The most distinctive feature of this site is a tryptophan held in a loop, close to leucines, glutamines and an arginine from the neighboring helices. It belongs to GspS, the type II secretion system pilot lipoprotein from an unclassified Pantoea, a small protein that helps the outer-membrane secretin reach its place.

Target sequence: MKMTNRLRTCVFVFLATALSGCQQHPPAKTLQPQQLNQLSALVAGSNWTRDYCQRSDIPDQQTLMRGALGQAKTRGWNTAQIEPQMLSNAINQRYAALTKDNQTNAQKCAALNVAIAPFLSHMRG

The tryptophan is Trp77, and the arginine beside it is Arg75. Beyond them, target helices offer a largely hydrophobic surface: Ala41, Leu42, Leu98, Ala111, Val114, Ala115 and Pro118. Polar groups interrupt it, chiefly Gln38, Arg94, Asp101, Gln103 and Gln107.

Starting binder: EEESALVELFDEIIEFILEFMTDEESFEEFIESFKELEKSLSSKEFERFMRRIIPFYFKFKKEKSQ

Backbone model:
Amino acid sequence: MKMTNRLRTCVFVFLATALSGCQQHPPAKTLQPQQLNQLSALVAGSNWTRDYCQRSDIPDQQTLMRGALGQAKTRGWNTAQIEPQMLSNAINQRYAALTKDNQTNAQKCAALNVAIAPFLSHMRG
Amino acid sequence: EEESALVELFDEIIEFILEFMTDEESFEEFIESFKELEKSLSSKEFERFMRRIIPFYFKFKKEKSQ
Repeated sequence: MKMTNRLRTCVFVFLATALSGCQQHPPAKTLQPQQLNQLSALVAGSNWTRDYCQRSDIPDQQTLMRGALGQAKTRGWNTAQIEPQMLSNAINQRYAALTKDNQTNAQKCAALNVAIAPFLSHMRG
Repeated sequence: EEESALVELFDEIIEFILEFMTDEESFEEFIESFKELEKSLSSKEFERFMRRIIPFYFKFKKEKSQ
């Protein structure tokens, strides 16, 4: 008669626990291309409209940048990733490209006045 | 990619503006102003803008439908 007692193996290691390697570092802070594109377009378009469409009521670039970043913040964008010099460089680049565009100034003014109007309105509120 | 700078800027501005429009009155004012652009733009440029605007228009109206 063999005394085969219960194997009292109170070992909590029944299955090898999955190696939980969740040490994925978050990506470094970078500007999202879409965010830079939209903000620079908005400010460059507003600058161009001020300069070429007799809209002297449109404020200077610094005010426009603050307004655009403020609106981005209300949308929940992480504006800390948007460096002012990077935004300014993009604004200048797009302003120059808009100036070189083959459309007439009248066509540019018509489109830009429509596009920027809600932004300019919101800056006051 | 080699599109007009005006078209590119307009498209980017519109995407930004439409994302934060929350009241119907502001959106309707924008749509009315946008209709005036047909007189100023080529049919191809206007069609591109219409294609960008129309989905937002229906999405906005659906959420606010009476």

This 66-residue minibinder laid its first helix along the site, with Leu6, Leu9, Ile13 and Phe16 facing the target, and its second helix added Phe30, Ser33 and Leu37. Phe16 was the residue that met Trp77. Structures and outcomes alike were computed, the complexes being predicted and then judged at their interfaces; nothing was measured, and whether any of these designs binds is unknown. Each trial below was compared with the baseline, the best design so far.

Trial 1 combined Val7 to Phe with Phe20 to Tyr. Predicted binding was essentially unchanged, and the baseline stayed as it was. On the first helix, Val7 had only grazed the target's Gln103, and Phe7 did no more. Phe20, in the loop after that helix, had rested on Gln71 and His122, whereas Tyr20 rested on Arg75. Elsewhere, Phe30 gained Pro118, Phe34 gained Val114 and Glu45 gained a hydrogen bond to Gln107, while Ser4 lost its hydrogen bond to Gln103, and Leu6 and Leu37 lost Ala111. Tyrosine keeps the aromatic ring, which may be why the exchange at 20 was tolerated.

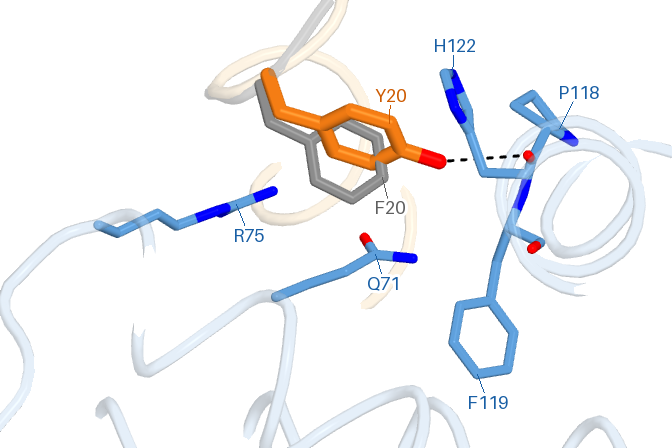
Phe20 to Tyr, with the old side chain in gray, the new one in orange and the target's Gln71, Arg75, Pro118, Phe119 and His122 in blue. Throughout, dashed lines are the polar contacts of just the one model drawn; a bond that most other predictions lack is treated as absent in the text.

Trial 2 paired Ser4 to Thr with Glu19 to Gly. The pair ranked level with the baseline, which was kept. Ser4, in the loop leading into the first helix, had hydrogen bonds to the target's Asp101 and Gln103; Thr4 kept the one to Asp101 and also rested against that residue. Glu19, at the far end of the helix, had lain against Arg75, and Gly19 left only a trace of that contact. Glycine has no side chain to offer an arginine, so a loss there may have offset any gain at 4, though the pair cannot show it.

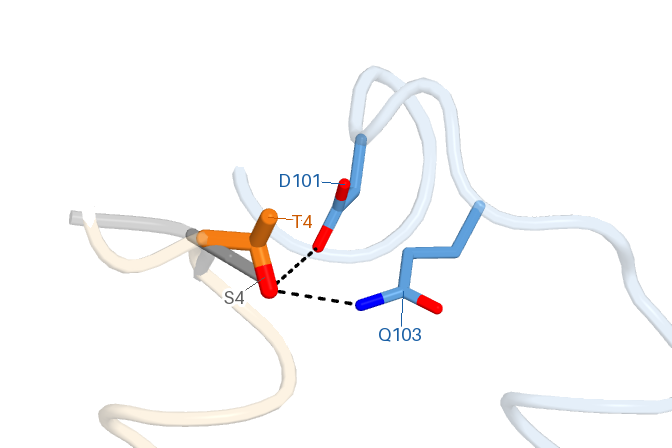
Ser4 to Thr, shown with the target's Asp101 and Gln103.

In trial 3, Glu15 became Met and Glu19 became Lys. Predicted binding again came out about the same, and nothing was carried forward. Glu15 had made a hydrogen bond to the target's Gln38, and Met15 kept only a passing contact with it. At 19, the side-chain contact with Arg75 gave way to a hydrogen bond from the lysine's backbone to the same residue. Lysine repeats arginine's positive charge, so its side chain had little to gain there; even so, losing both acids made no visible difference.

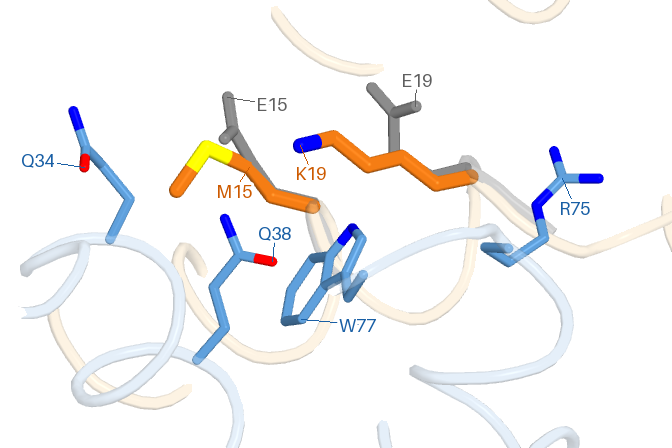
Glu19 to Lys and Glu15 to Met, with the target's Gln34, Gln38, Arg75 and Trp77.

Trial 4 tried Leu6 to Asn together with Leu41 to Asn. It came out far behind in the prediction, so the baseline stood. In the baseline, Leu6 lay near the start of the first helix against Leu98, Gln103, Lys108, Ala111 and Leu112, with a backbone hydrogen bond to Asp101, while Leu41, in the loop after the second helix, only brushed Gln103. The variant was not placed reliably on the target, so its new contacts cannot be read. A likely reason is that asparagine is polar and smaller where leucine had filled a hydrophobic patch, but the two edits were not separated.

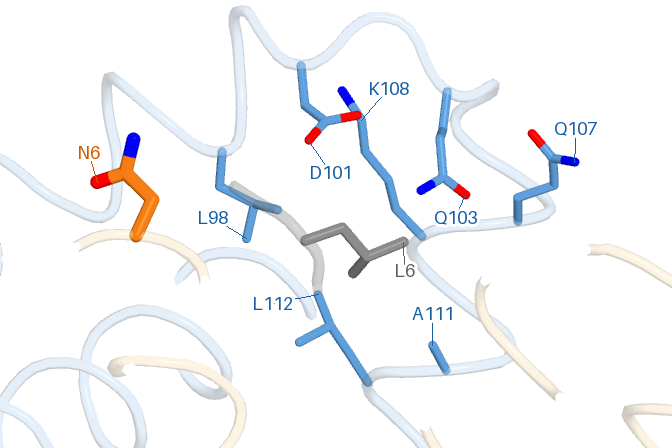
Leu6 to Asn, the variant laid onto the earlier design's pose, with the target's Leu98, Asp101, Gln103, Gln107, Lys108, Ala111 and Leu112.

Position 6 was also edited in trial 5, as Leu6 to Arg, alongside Leu37 to Met. Predicted binding was greatly reduced, and the edits were dropped. Leu37, on the second helix, had touched the target's Ala110, Ala111 and Val114. Once more the prediction gave no dependable placement, leaving no new contacts to compare. Arginine is long enough to reach the patch but brings a positive charge to a place that already holds Lys108, which probably counted against it.

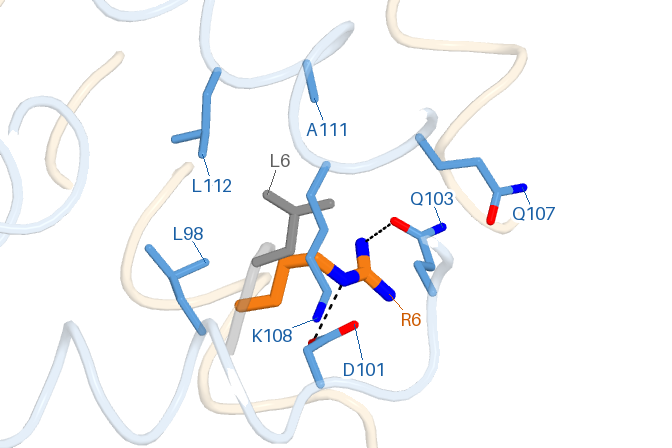
Leu6 to Arg, with the target's Leu98, Asp101, Gln103, Gln107, Lys108, Ala111 and Leu112.

Trial 6 brought Leu6 to Pro and Ile17 to Leu. This pair, too, fell far behind the baseline, which was retained. Ile17, late in the first helix, had rested on the target's Pro118, and its replacement stays close in size and character. The complex was again too uncertain for contacts to be read. Proline is nonpolar but smaller than leucine, so it probably could not cover the same patch.

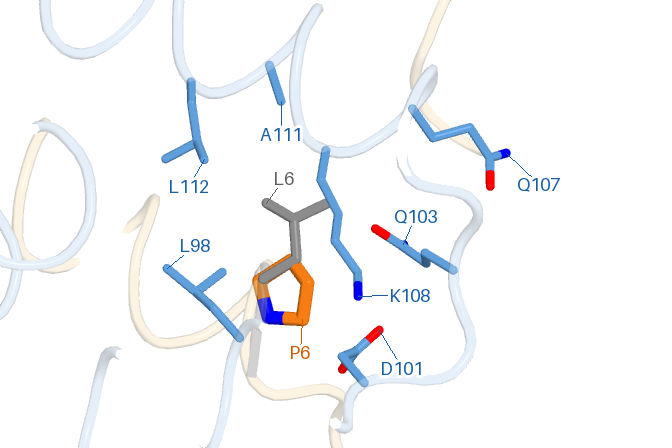
Leu6 to Pro, shown against the target's Leu98, Asp101, Gln103, Gln107, Lys108, Ala111 and Leu112.

Trial 7 made a single edit, Glu8 to Gln. Predicted binding was unchanged, and the baseline remained. Residue 8, on the first helix, had only slight contact with the target's Arg94 before and after. Phe16 lost both its backbone hydrogen bond to Arg75 and its packing there, without a visible penalty. Glutamine is about as large as glutamate but uncharged, so the charge at 8 seems to have mattered little at such light contact.

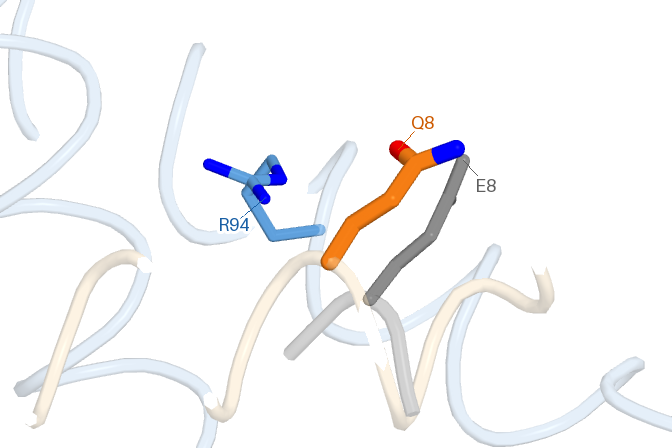
Glu8 to Gln, the old binder laid onto the new pose, with the target's Arg94.

In trial 8, Ser4 to Thr was joined by Leu9 to Val. The result was a tie with the baseline, and neither edit was kept. Thr4 held both hydrogen bonds, to the target's Asp101 and Gln103. Leu9, in the middle of the first helix, had touched Ala41, Arg94 and Leu98; the shorter Val9 kept Ala41 and Leu98 but not Arg94. Glu19 gained a backbone hydrogen bond to Arg75 and Phe30 gained Pro118, while Phe16 lost its links to Arg75. Valine is smaller but still hydrophobic, which fits its hold on the alanine and leucine.

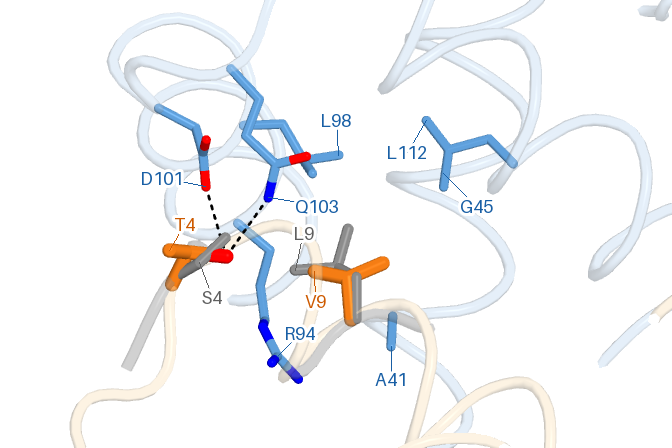
Leu9 to Val and Ser4 to Thr, with the target's Ala41, Gly45, Arg94, Leu98, Asp101, Gln103 and Leu112.

Trial 9 combined Leu9 to Ile with Leu37 to Met. It finished about even, leaving the baseline in place. Ile9 kept all three of leucine's contacts: the target's Ala41, Arg94 and Leu98. Met37 kept Val114 but lost Ala110 and Ala111. Phe30 and Phe34 picked up Pro118 and Val114, while Ser33 lost Val114 and Phe16 again lost Arg75. Both new side chains are hydrophobic and similar in size to leucine, a plausible reason for so little change.

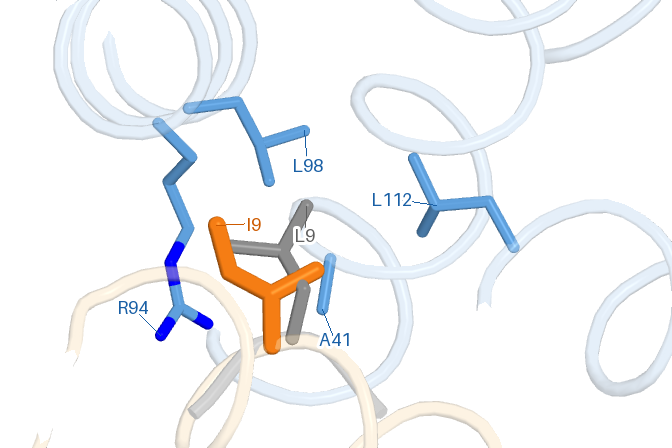
Leu9 to Ile, the old binder laid onto the new pose, with the target's Ala41, Arg94, Leu98 and Leu112.

Trial 10 tested Ser4 to Thr alone. It came out ahead in the prediction, and Thr4 joined the baseline. The hydrogen bond to the target's Gln103 was lost, the one to Asp101 stayed, and the side chain now also lay against Asp101. Threonine keeps serine's hydroxyl and adds a methyl group, which may explain the added contact. Residue 4 had made the same contacts beside Gly19 without a gain, a hint, though not proof, that glycine at 19 carried a cost.

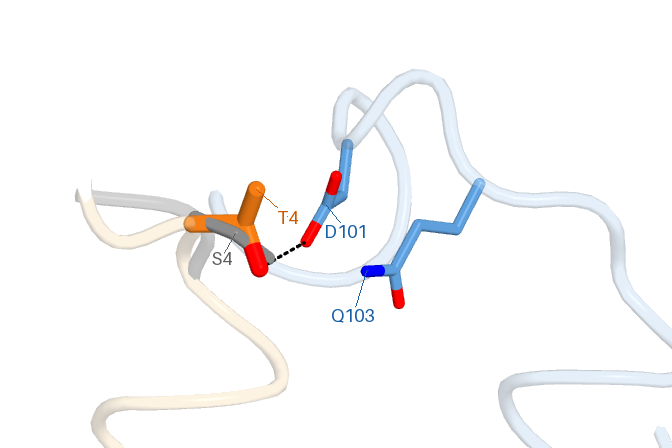
Ser4 to Thr on its own, with the target's Asp101 and Gln103.

Trial 11 carried Glu15 to Asn and Ile17 to Val. Predicted binding was improved, and both edits were carried forward. In this baseline Glu15 had only faint contact with the target's Gln38 and Arg75; Asn15 kept the faint touch on Gln38. Val17 held the same neighbors as Ile17, Pro118 and Phe119. Elsewhere, Ile13 reached Ile116, and Thr4 exchanged its hydrogen bond to Asp101 for contact with Gln103. Valine is slightly smaller yet still hydrophobic, which would suit the proline and phenylalanine, but the gain belongs to the pair.

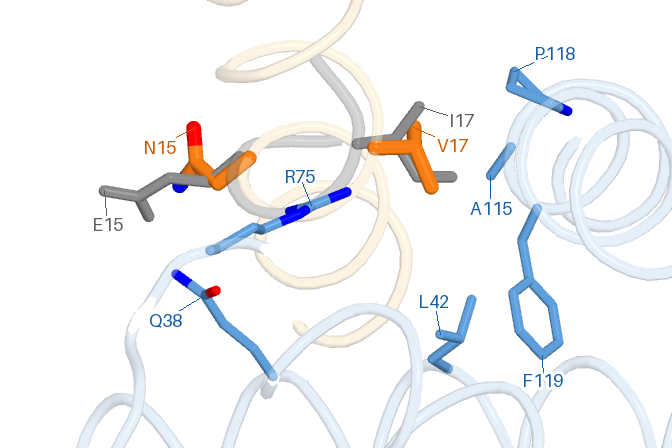
Ile17 to Val and Glu15 to Asn, with the target's Gln38, Leu42, Arg75, Ala115, Pro118 and Phe119.

Trial 12 put Phe16 to Ser together with Val17 to Ile. Predicted binding was sharply reduced, and the baseline was kept. Phe16 had covered the target's Gln38, Leu39, Leu42, Gln71, Arg75 and Trp77 and made a backbone hydrogen bond to Arg75; Ser16 retained only Gln38. Ile17 still sat against Pro118 and Phe119. Serine is small, polar and without an aromatic ring, so the emptied space beside Trp77 probably accounts for much of the drop, especially as isoleucine at 17 had served in earlier baselines.

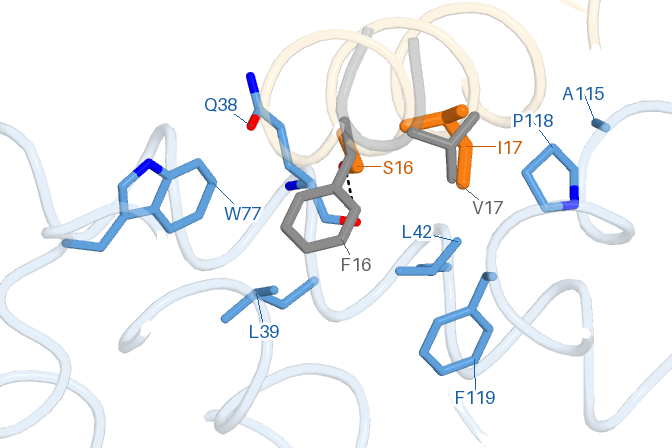
Phe16 to Ser and Val17 to Ile, with the target's Gln38, Leu39, Leu42, Trp77, Ala115, Pro118 and Phe119.

Trial 13 returned to Leu9 to Val, now with Glu19 to Gly. The outcome was level, and the baseline did not move. Val9 kept the target's Ala41 and exchanged Arg94 for Leu98. Glu19 had no lasting contact in this baseline, and Gly19 only grazed Arg75. Thr4 lost its contacts with Asp101 and Gln103, and Leu6 lost Leu98. A smaller hydrophobic side chain at 9 again seemed acceptable, though these contacts do not show whether one edit masked the other.

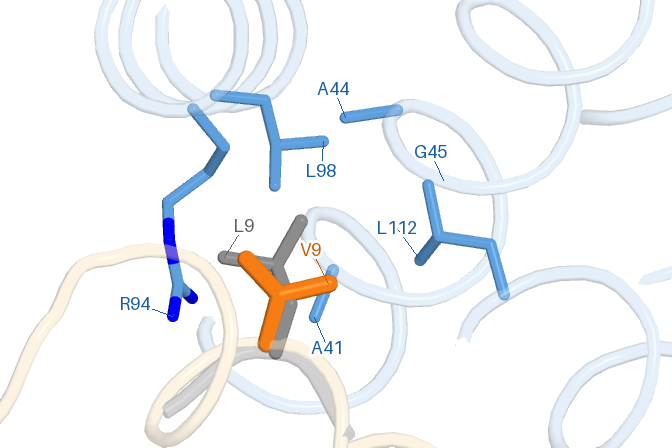
Leu9 to Val, with the target's Ala41, Ala44, Gly45, Arg94, Leu98 and Leu112.

Trial 14 changed Glu12 to Ala and Ile13 to Met. Predicted binding held steady, and neither edit was adopted. Glu12, on the first helix, had touched the target's Asn37, Gln38 and Ala41; Ala12 kept the first two. Met13 kept Ala41, Leu42 and Ala115 and traded Ile116 for Leu112. Phe49, on the third helix, gained Ala111. Methionine is hydrophobic like isoleucine, which may be why position 13 accommodated it.

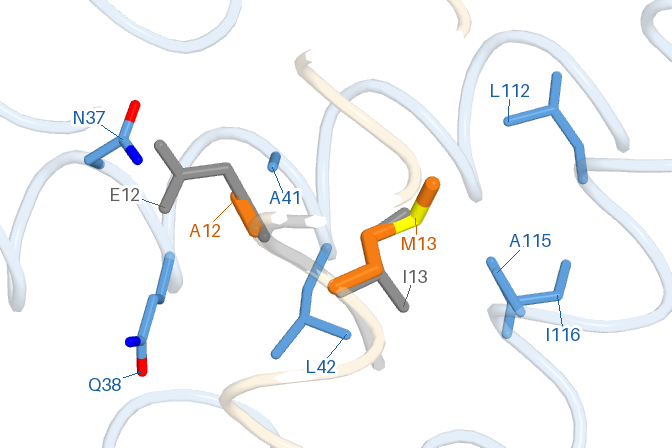
Ile13 to Met and Glu12 to Ala, with the target's Asn37, Gln38, Ala41, Leu42, Leu112, Ala115 and Ile116.

Trial 15 set Leu9 to Val beside Glu12 to Asp. The pair came out ahead, and both edits entered the baseline. Val9 again touched the target's Ala41 and Leu98. Asp12 kept glutamate's three neighbors and added a salt bridge with Arg94. Phe49 gained Ala111, while Thr4 and Leu6 lost the same contacts as in trial 13. Opposite charges at 12 and Arg94 offer a likely reason for the gain, but Asp12 was never tried without Val9.

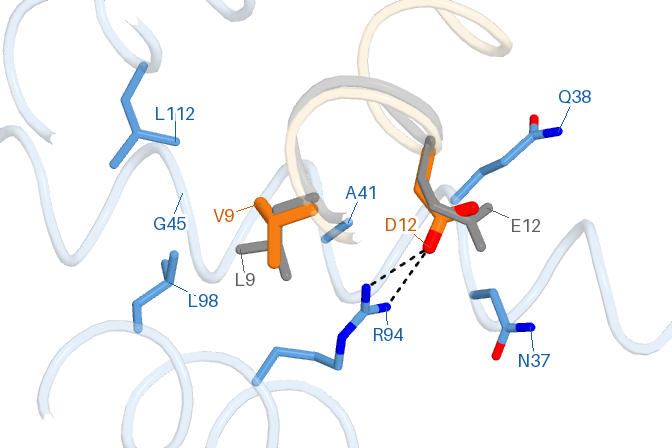
Glu12 to Asp and Leu9 to Val, with the target's Asn37, Gln38, Ala41, Gly45, Arg94, Leu98 and Leu112.

Trial 16 moved to the third helix, with Arg48 to Ile and Phe49 to Leu. Predicted binding was improved, and the two edits were carried forward. Residue 48 had no lasting contact with the target before or after. Phe49 had touched Ala111, and the smaller Leu49 did not. Thr4 regained Gln103. The contacts do not explain the improvement.

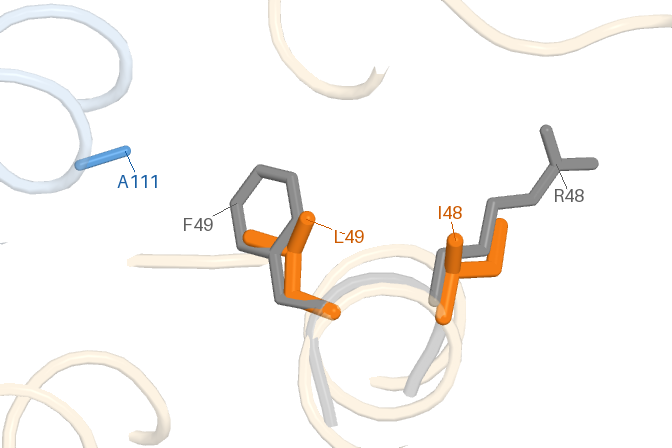
Phe49 to Leu and Arg48 to Ile, with the target's Ala111.

Trial 17 tried Ile13 to Thr with Glu38 to Lys. The prediction showed no real change, and the baseline stood. Ile13 had touched the target's Ala41, Leu42, Ala115 and Ile116; Thr13 kept only the last two. Residue 38, on the second helix, had no lasting contact in either form. Threonine is smaller and more polar, so the lost contacts make sense, but why they cost nothing visible is unclear.

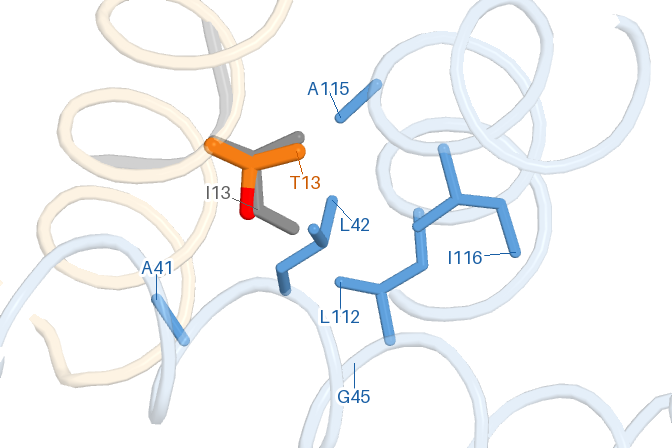
Ile13 to Thr, with the target's Ala41, Leu42, Gly45, Leu112, Ala115 and Ile116.

Trial 18 joined Leu37 to Val with Leu41 to Phe. It came out behind, and the baseline was unchanged. Val37 kept the target's Ala111 and Val114 but lost Ala110, and Phe41 exchanged Gln107 for Ala111. Phe20 gained Gln71, Phe30 lost Pro118, and at Gln107 a backbone hydrogen bond from Ser40 was replaced by one from Lys39's backbone and one from Ser40's side chain. Valine's smaller size may have thinned the contact at 37, but the edits were not separated.

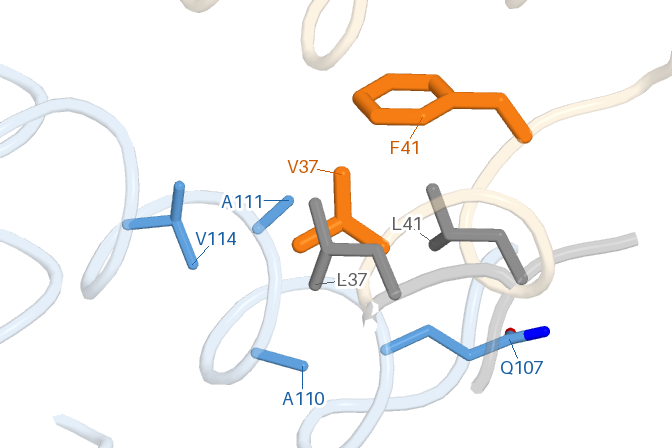
Leu37 to Val and Leu41 to Phe, with the target's Gln107, Ala110, Ala111 and Val114.

The overall best was therefore the design from trial 16, predicted to be far better than the start. It carried Thr4, Val9, Asp12, Asn15, Val17, Ile48 and Leu49, and its interface was predicted with confidence.

Final binder: EEETALVEVFDDIINFVLEFMTDEESFEEFIESFKELEKSLSSKEFEILMRRIIPFYFKFKKEKSQ

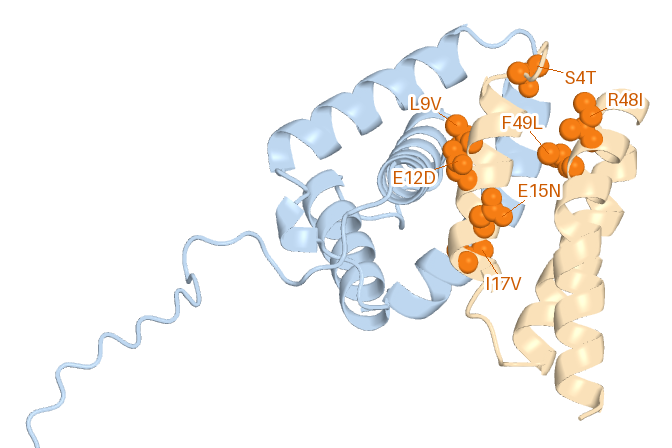
The whole final complex, with the target in pale blue, the binder in pale orange and the side chains that differ from the start as orange spheres.

What this target wants, as far as the predictions favor anything, is a hydrophobic first helix with a few well-placed polar groups. Position 6 calls for leucine against Gln103, Lys108, Ala111 and Leu112: asparagine, arginine and proline all accompanied large losses, each with a second edit. Position 16 calls for a large aromatic side chain beside Trp77, and serine is best avoided. Position 9 accepted leucine, isoleucine or valine, with valine in the final design. Position 17 suits a medium-sized hydrophobic residue on Pro118 and Phe119; valine was carried forward, though only as part of a pair. Position 13 was more forgiving than its contacts suggest, as methionine and threonine both ranked level in their pairs.

Among polar positions, threonine at 4 has the clearest support, having been favored alone, near Asp101 and Gln103. An acid at 12 can face Arg94, and aspartate is the favored choice, with the caution that it arrived with Val9. Position 19 showed no need for its glutamate, but glycine there never accompanied a gain. On the second helix, leucine at 37 is the safer choice against Ala110, Ala111 and Val114; methionine was tolerated in one pair, while valine together with Phe41 was disfavored. The gain from Ile48 and Leu49 is worth keeping, but its cause remains open.